# A nanobody against sirohydrochlorin cobaltochelatase

This site on a Planctomycetota sirohydrochlorin cobaltochelatase mixes acidic and basic side chains with a few nonpolar ones, spread over helices and loops. A binder has to cover the nonpolar spots while leaving the charged groups around them either paired or solvated. Every structure here is a model, and every outcome is computed from it rather than measured at the bench.

Target sequence: MQWLHDDTGTDSLGIVLIAHGSRRQSANEELERVAEGLRSRGFGCVVPSYLELAHPLIVEGGDICVTRGAKTILLLPYFLSSGRHVAEDLERARKELQERYADKVFLLAGPLGPHSLLVDILQQRVAEALVERDHISTSAQVD

Starting nanobody: QVQLQESGGGLVQPGGSLRLSCAASGTGAGIYSVGWYRQAPGKERELVASIFRRGKIDYAESVEGRFTISRDNVKNTLYLQMNSLKPEDTAMYYCRDYETSSWGQGTQVTVSS

In silico complex, binder last:
Amino acid sequence: MQWLHDDTGTDSLGIVLIAHGSRRQSANEELERVAEGLRSRGFGCVVPSYLELAHPLIVEGGDICVTRGAKTILLLPYFLSSGRHVAEDLERARKELQERYADKVFLLAGPLGPHSLLVDILQQRVAEALVERDHISTSAQVD
Amino acid sequence: QVQLQESGGGLVQPGGSLRLSCAASGTGAGIYSVGWYRQAPGKERELVASIFRRGKIDYAESVEGRFTISRDNVKNTLYLQMNSLKPEDTAMYYCRDYETSSWGQGTQVTVSS
């Protein structure tokens, strides 16, 4: 259940942060910002990685985590849901890494959804849009 | 932090060759999990080739068979040997360190008669 090591849950934890990937590097830049957000919260080893079309791929991201001294490596999907092919690809990558590094622990998290915080985000988006609607109405009044 | 500096770009005729270098310096400098990218005018930056710490090498399909990535861990230098150059290879070429997410400043390659 818990795999905490002798210090903290984050000292020997490596995160393979996973997006689908794109040949357009600008599309991959969001994952880099999310990774930096995790690092600022105390996760010292966060490696942006991709299912396809960009490097590193998931298995190479896992190799990097091990090289940086991680003992537990979490495959962490950054997308709302996993279709069957994506879920199979993620588990295959986890299994390949686990076979490669028998002395490490490789775990796979679920996707972002479903999650109550996503509903909170959507509620914020509604509020933001209604503020913009009110600014449009006010601007039309003040001519 | 790792600093990356590309060199070896220039003007070359179609069918010619160039060898790019990327020197790594700074704290903990080394060439382990790294890649070459390129950006042509008006296009997105795209992957060209990668080499990983365990020795796996991947190439973009458009360059496979013509380009060779290699590294020298004594000199902390990444190389890209580019043969049979075509006008569509014209771009600014960058190296990237995947372990720190660092980029170099780039070196220009222009393939023109």

Numbering runs sequentially along each chain and follows no antibody scheme. Each round mutates the reference, meaning the best design so far, and is compared with it. Mutations are always in the binder.

## CDR2 and CDR3 around target H55, E60 and I64

Round 1 makes S50->V and F52->E in CDR2, and predicted binding is improved. V50 still rests against target H55 but cannot keep the serine's hydrogen bond. F52 lay across target H55, P56 and E60, whereas E52 touches only E60, a like charge. Binder K56 loses its salt bridge to E60, and binder L47 and D58 draw away from H55, while binder S33 and the backbone of R53 gain hydrogen bonds to E60. The local changes look unfavorable, so the benefit may come from this resettling around E60. Both mutations enter the reference.

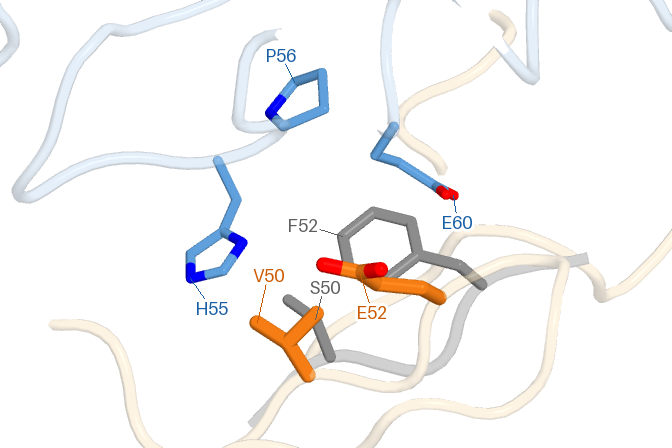
F52->E and S50->V beside target H55, P56 and E60, with old side chains in gray, new ones in orange and target residues in blue. The close-ups each come from a single predicted structure, whose polar contacts are dashed; the text follows the consensus of the predictions, so the two can differ.

Round 2 pairs E52->R with E99->M in CDR3, and the variant is predicted to bind far worse. Arginine might be expected to complement target E60, and methionine to suit target I64, which E99 touches. Yet the variant cannot be placed reliably on the target, so no new contacts explain the loss.

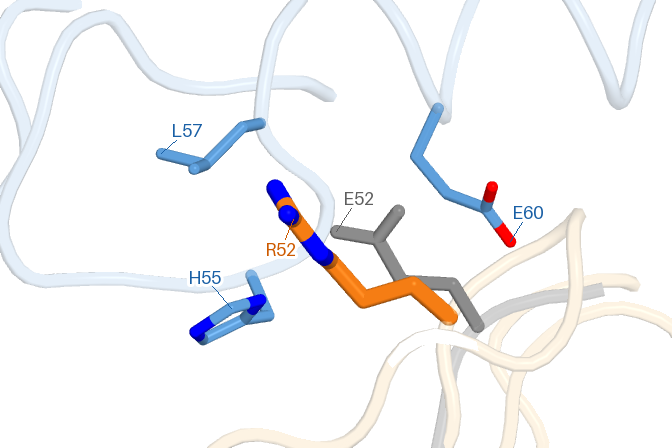
E52->R near target H55, L57 and E60, with the variant laid onto the reference pose.

In round 3, R53->P and R54->D in CDR2 leave predicted affinity much lower. R53 hydrogen-bonds to target T67 and, through its backbone, to target E60, while R54 lies against the like-charged target R100. The new pose is uncertain. Proline has no backbone NH to donate and restricts the loop, which could outweigh any attraction between aspartate and R100.

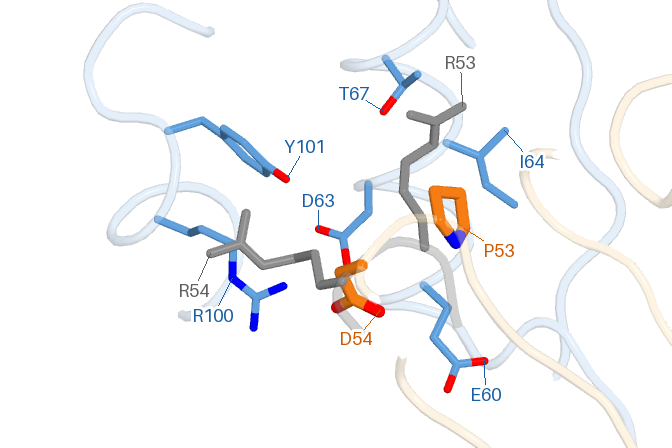
R54->D and R53->P with target E60, D63, I64, T67, R100 and Y101.

With R53->S and E99->P in round 4, predicted binding is greatly improved. S53 gives up the contacts with target T67, but keeps the backbone hydrogen bond to target E60 and adds another through its side chain. P99 stays against target I64 and makes a backbone hydrogen bond to target R68. Binder Y32 now settles onto I64 and T67. A plausible reading is that the small serine makes room for Y32 while proline offers I64 an uncharged neighbor, though their shares cannot be separated. Both are carried into the reference.

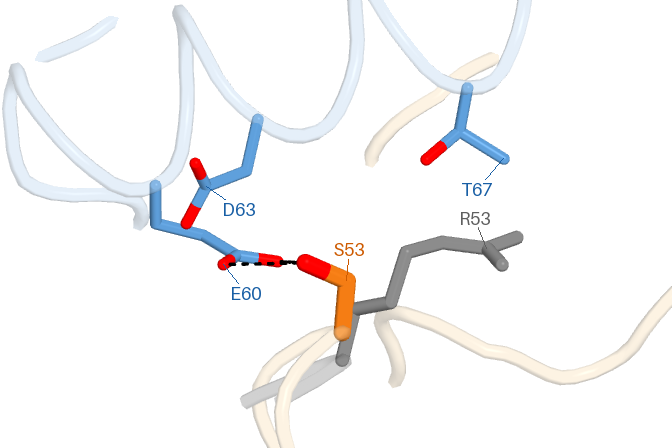
R53->S beside target E60, D63 and T67.

## CDR3 and the helix bearing target E32 and R39

Round 5 introduces I31->L in CDR1 and S101->V in CDR3, and predicted binding is sharply reduced. I31 has no persistent contact with the target, while S101 hydrogen-bonds to target R39. Valine cannot make that side-chain bond, and leucine might reshape CDR1, but the model is too uncertain to tell these apart.

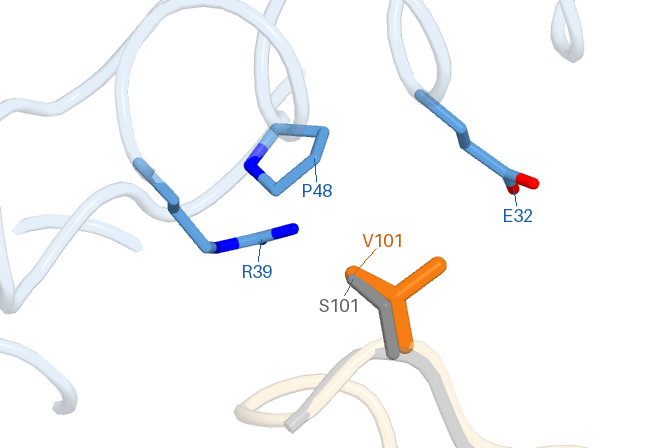
S101->V with target E32, R39 and P48.

Round 6, with S53->D and R96->Y in CDR3, gives much lower predicted affinity. No dependable pose emerges, but either mutation could be costly. Aspartate puts a negative charge where serine bonds to target E60, and tyrosine cannot keep the salt bridge from R96 to target E32.

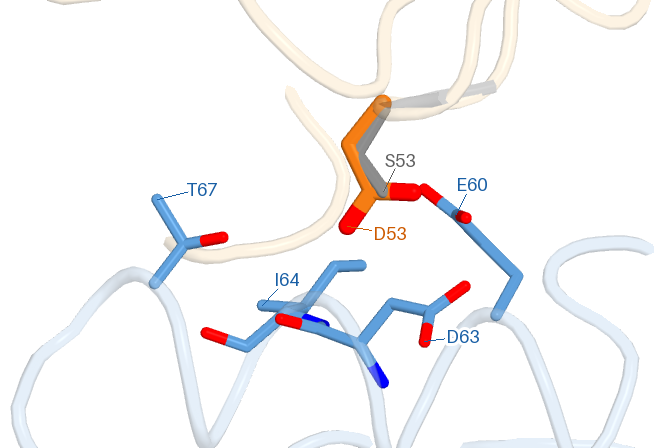
S53->D near target E60, D63, I64 and T67, with the variant laid onto the reference pose.

## Position 52 and the surrounding loops

The round 7 variant, E52->R with R54->F, is predicted to bind much worse. In the reference, E52 sits against target E60, and R54 against target D63 and R100. Both like-charge pairings are removed, yet the model finds no settled arrangement. The contacts do not explain this, although R54 may be useful beside the acidic D63.

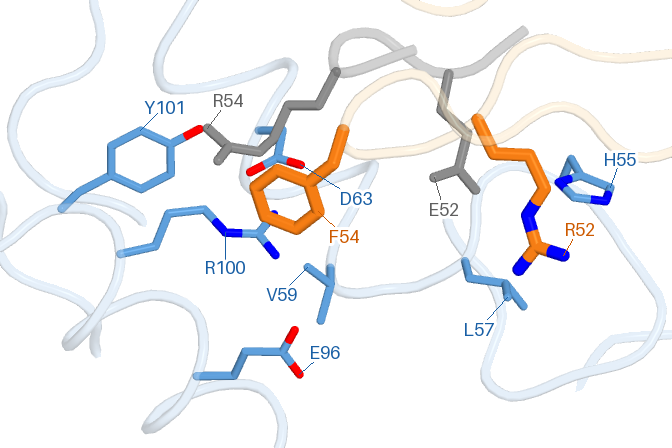
E52->R and R54->F overlaid on the reference pose, with target H55, L57, V59, D63, E96, R100 and Y101.

Round 8 combines Y32->I in CDR1 with E52->Y, and predicted binding is greatly reduced. Y32 covers target I64 and T67, and the shorter isoleucine may not span both. Tyrosine also adds bulk beside target E60. Without a trustworthy pose, neither explanation can be checked.

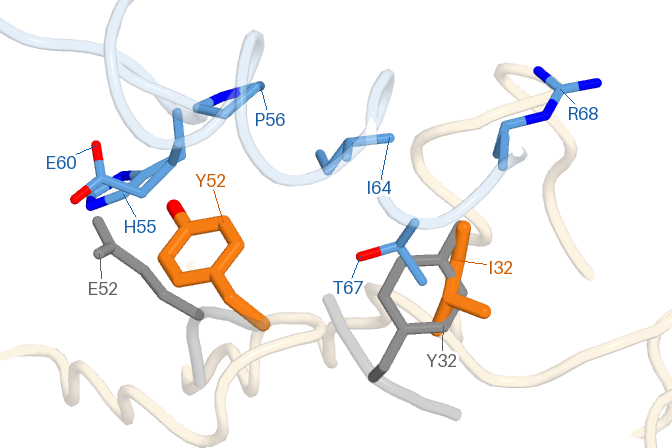
E52->Y and Y32->I with target H55, P56, E60, I64, T67 and R68.

For E52->R with Y98->V in round 9, predicted affinity is far lower. Y98, in CDR3, lies against target H55 and P56, and an aromatic face suits those rings. Valine would probably leave them less covered, but the variant has no clear placement and carries R52 as well.

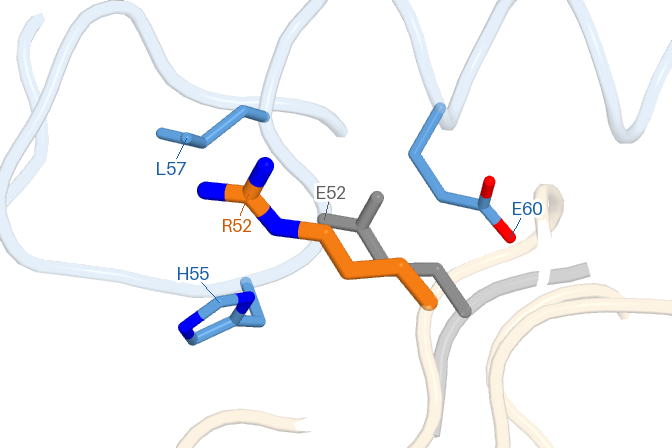
E52->R beside target H55, L57 and E60, shown on the reference pose.

Round 10 makes S33->I in CDR1 and E52->K, and the design is predicted to bind far worse. S33 hydrogen-bonds to target E60 while touching target I64. Isoleucine loses the hydroxyl and may crowd this spot. The pose is unresolved, so there is no evidence that K52 pairs with E60.

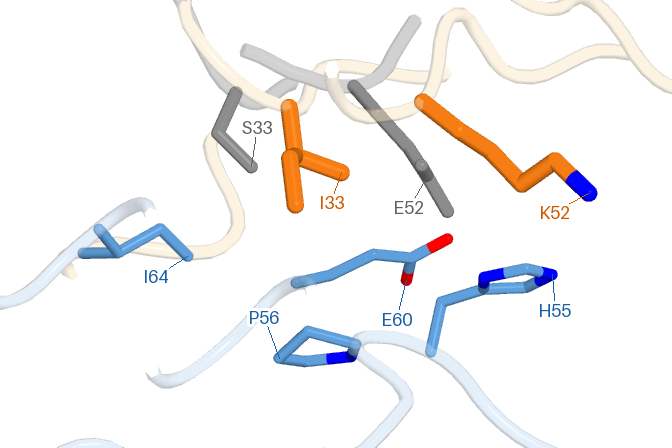
S33->I and E52->K with target H55, P56, E60 and I64.

In round 11, E52->K and R96->N strongly reduce predicted binding. Asparagine is short and neutral, so it cannot reproduce the salt bridge to target E32. As in round 6, that loss is a plausible cause, but the second mutation and an unreliable pose leave it open.

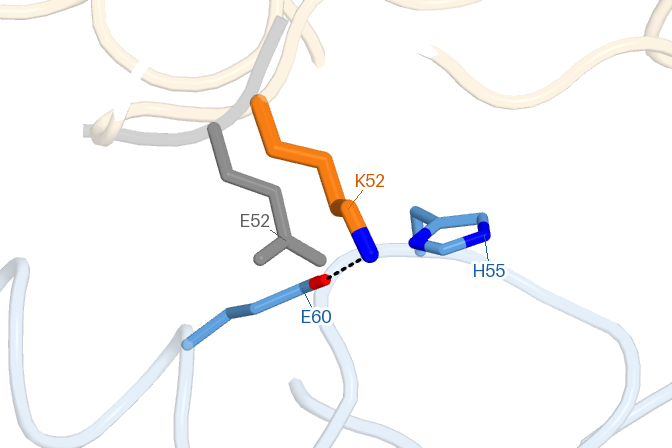
E52->K next to target H55 and E60.

Round 12 joins E52->K to D58->H in CDR2, and predicted affinity is much lower. D58 only grazes target H55, so little direct contact is at stake there. Together the mutations make CDR2 considerably less acidic, but the model cannot position the variant, and the contacts offer no explanation.

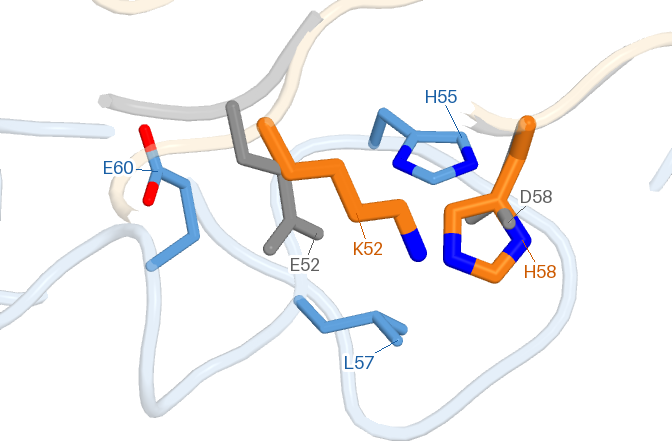
E52->K and D58->H laid onto the reference pose, near target H55, L57 and E60.

With Y32->G and S33->T in round 13, the nanobody is predicted to bind far worse. Glycine removes the ring covering target I64 and T67 and probably loosens CDR1. Threonine keeps a hydroxyl that could reach target E60, but adds a methyl group. Losing the ring seems the larger disturbance, though no firm pose confirms it.

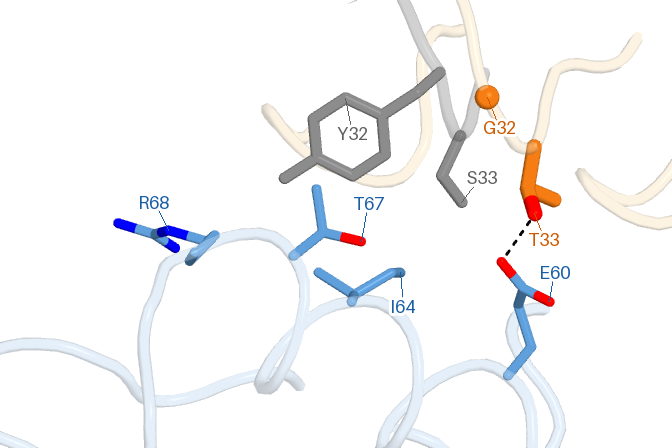
S33->T and Y32->G with target E60, I64, T67 and R68.

Round 14 tests E52->L and S101->Y, and predicted binding is heavily reduced. Leucine removes the charge beside target E60, while tyrosine puts a large ring where serine bonds to target R39. The pose is again uncertain. Alongside round 5, this may mean that position 101 suits a small polar residue.

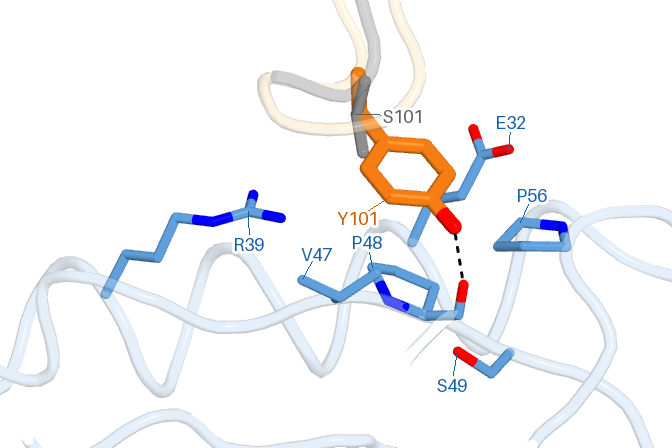
S101->Y with target E32, R39, V47, P48, S49 and P56.

Round 15 makes E52->Y and P99->L, and predicted affinity is far lower. Y52 hydrogen-bonds to target H55 and lies against target P56 and E60, and binder K56 regains its salt bridge to E60. L99, however, moves from target I64 to T67 and R68, without the backbone hydrogen bond to R68. Binder Y32 also leaves I64, and binder S33 and the S53 backbone lose their bonds to E60. This partly reverses the rearrangements of rounds 1 and 4, suggesting that those contacts matter more than the attractive ones gained in CDR2.

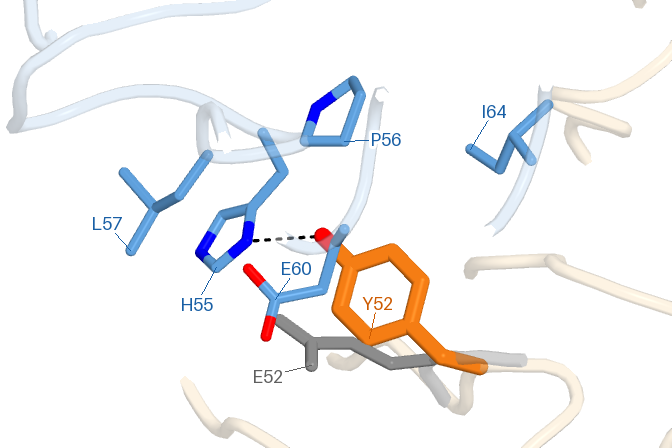
E52->Y with target H55, P56, L57, E60 and I64.

In round 16, E52->L with R54->M is predicted to bind much worse. Two nonpolar side chains replace the charges facing target E60, D63 and R100. They may be poor partners for such a polar surface, but the model yields no reliable complex to show it.

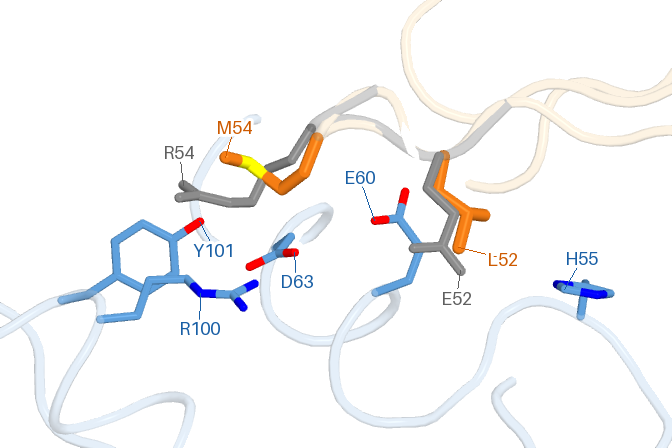
R54->M and E52->L overlaid on the reference pose, with target H55, E60, D63, R100 and Y101.

## What the site asks of a binder

The best design is the round 4 reference, carrying S50->V, F52->E, R53->S and E99->P. It is predicted to bind far better than the start, with moderate confidence in the modelled interface.

Final nanobody: QVQLQESGGGLVQPGGSLRLSCAASGTGAGIYSVGWYRQAPGKERELVAVIESRGKIDYAESVEGRFTISRDNVKNTLYLQMNSLKPEDTAMYYCRDYPTSSWGQGTQVTVSS

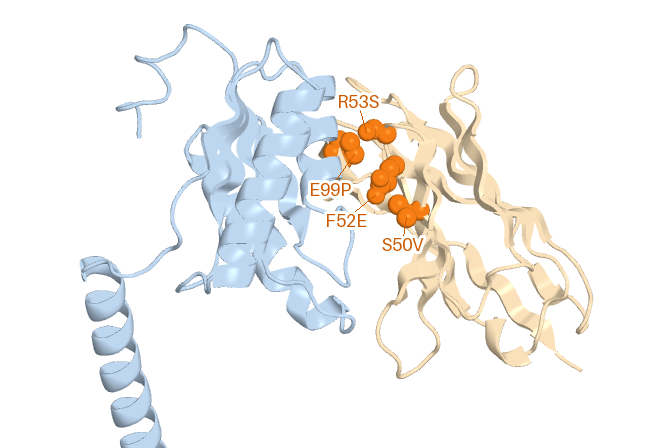
The whole final complex, with the target in pale blue, the binder in pale orange and side chains that differ from the start as orange spheres.

The predictions favor small hydrogen-bond donors, binder S33 and S53, around target E60, and ring-shaped side chains, binder Y32 and P99, over target I64. Binder V50 and the aromatic Y98 cover target H55, with Y98 also reaching P56. Around this center, the favored design has a positive R96 for target E32, a small polar S101 for target R39, and a long, charged R54 beside target D63. Framework E44, never varied, touches target R24 and hydrogen-bonds to target S26.

The predictions also favor keeping binder E52 despite its acidic neighbor: every variant replacing it with arginine, lysine, tyrosine or leucine fares far worse. Because mutations always come in pairs, each preference is an inference. On that basis, the changes to avoid are proline or an acid at binder position 53, added bulk at 33 or 101, loss of the rings at 32 and 98 or the charge at 96, and charge matching that disturbs the hydrogen bonds to target E60.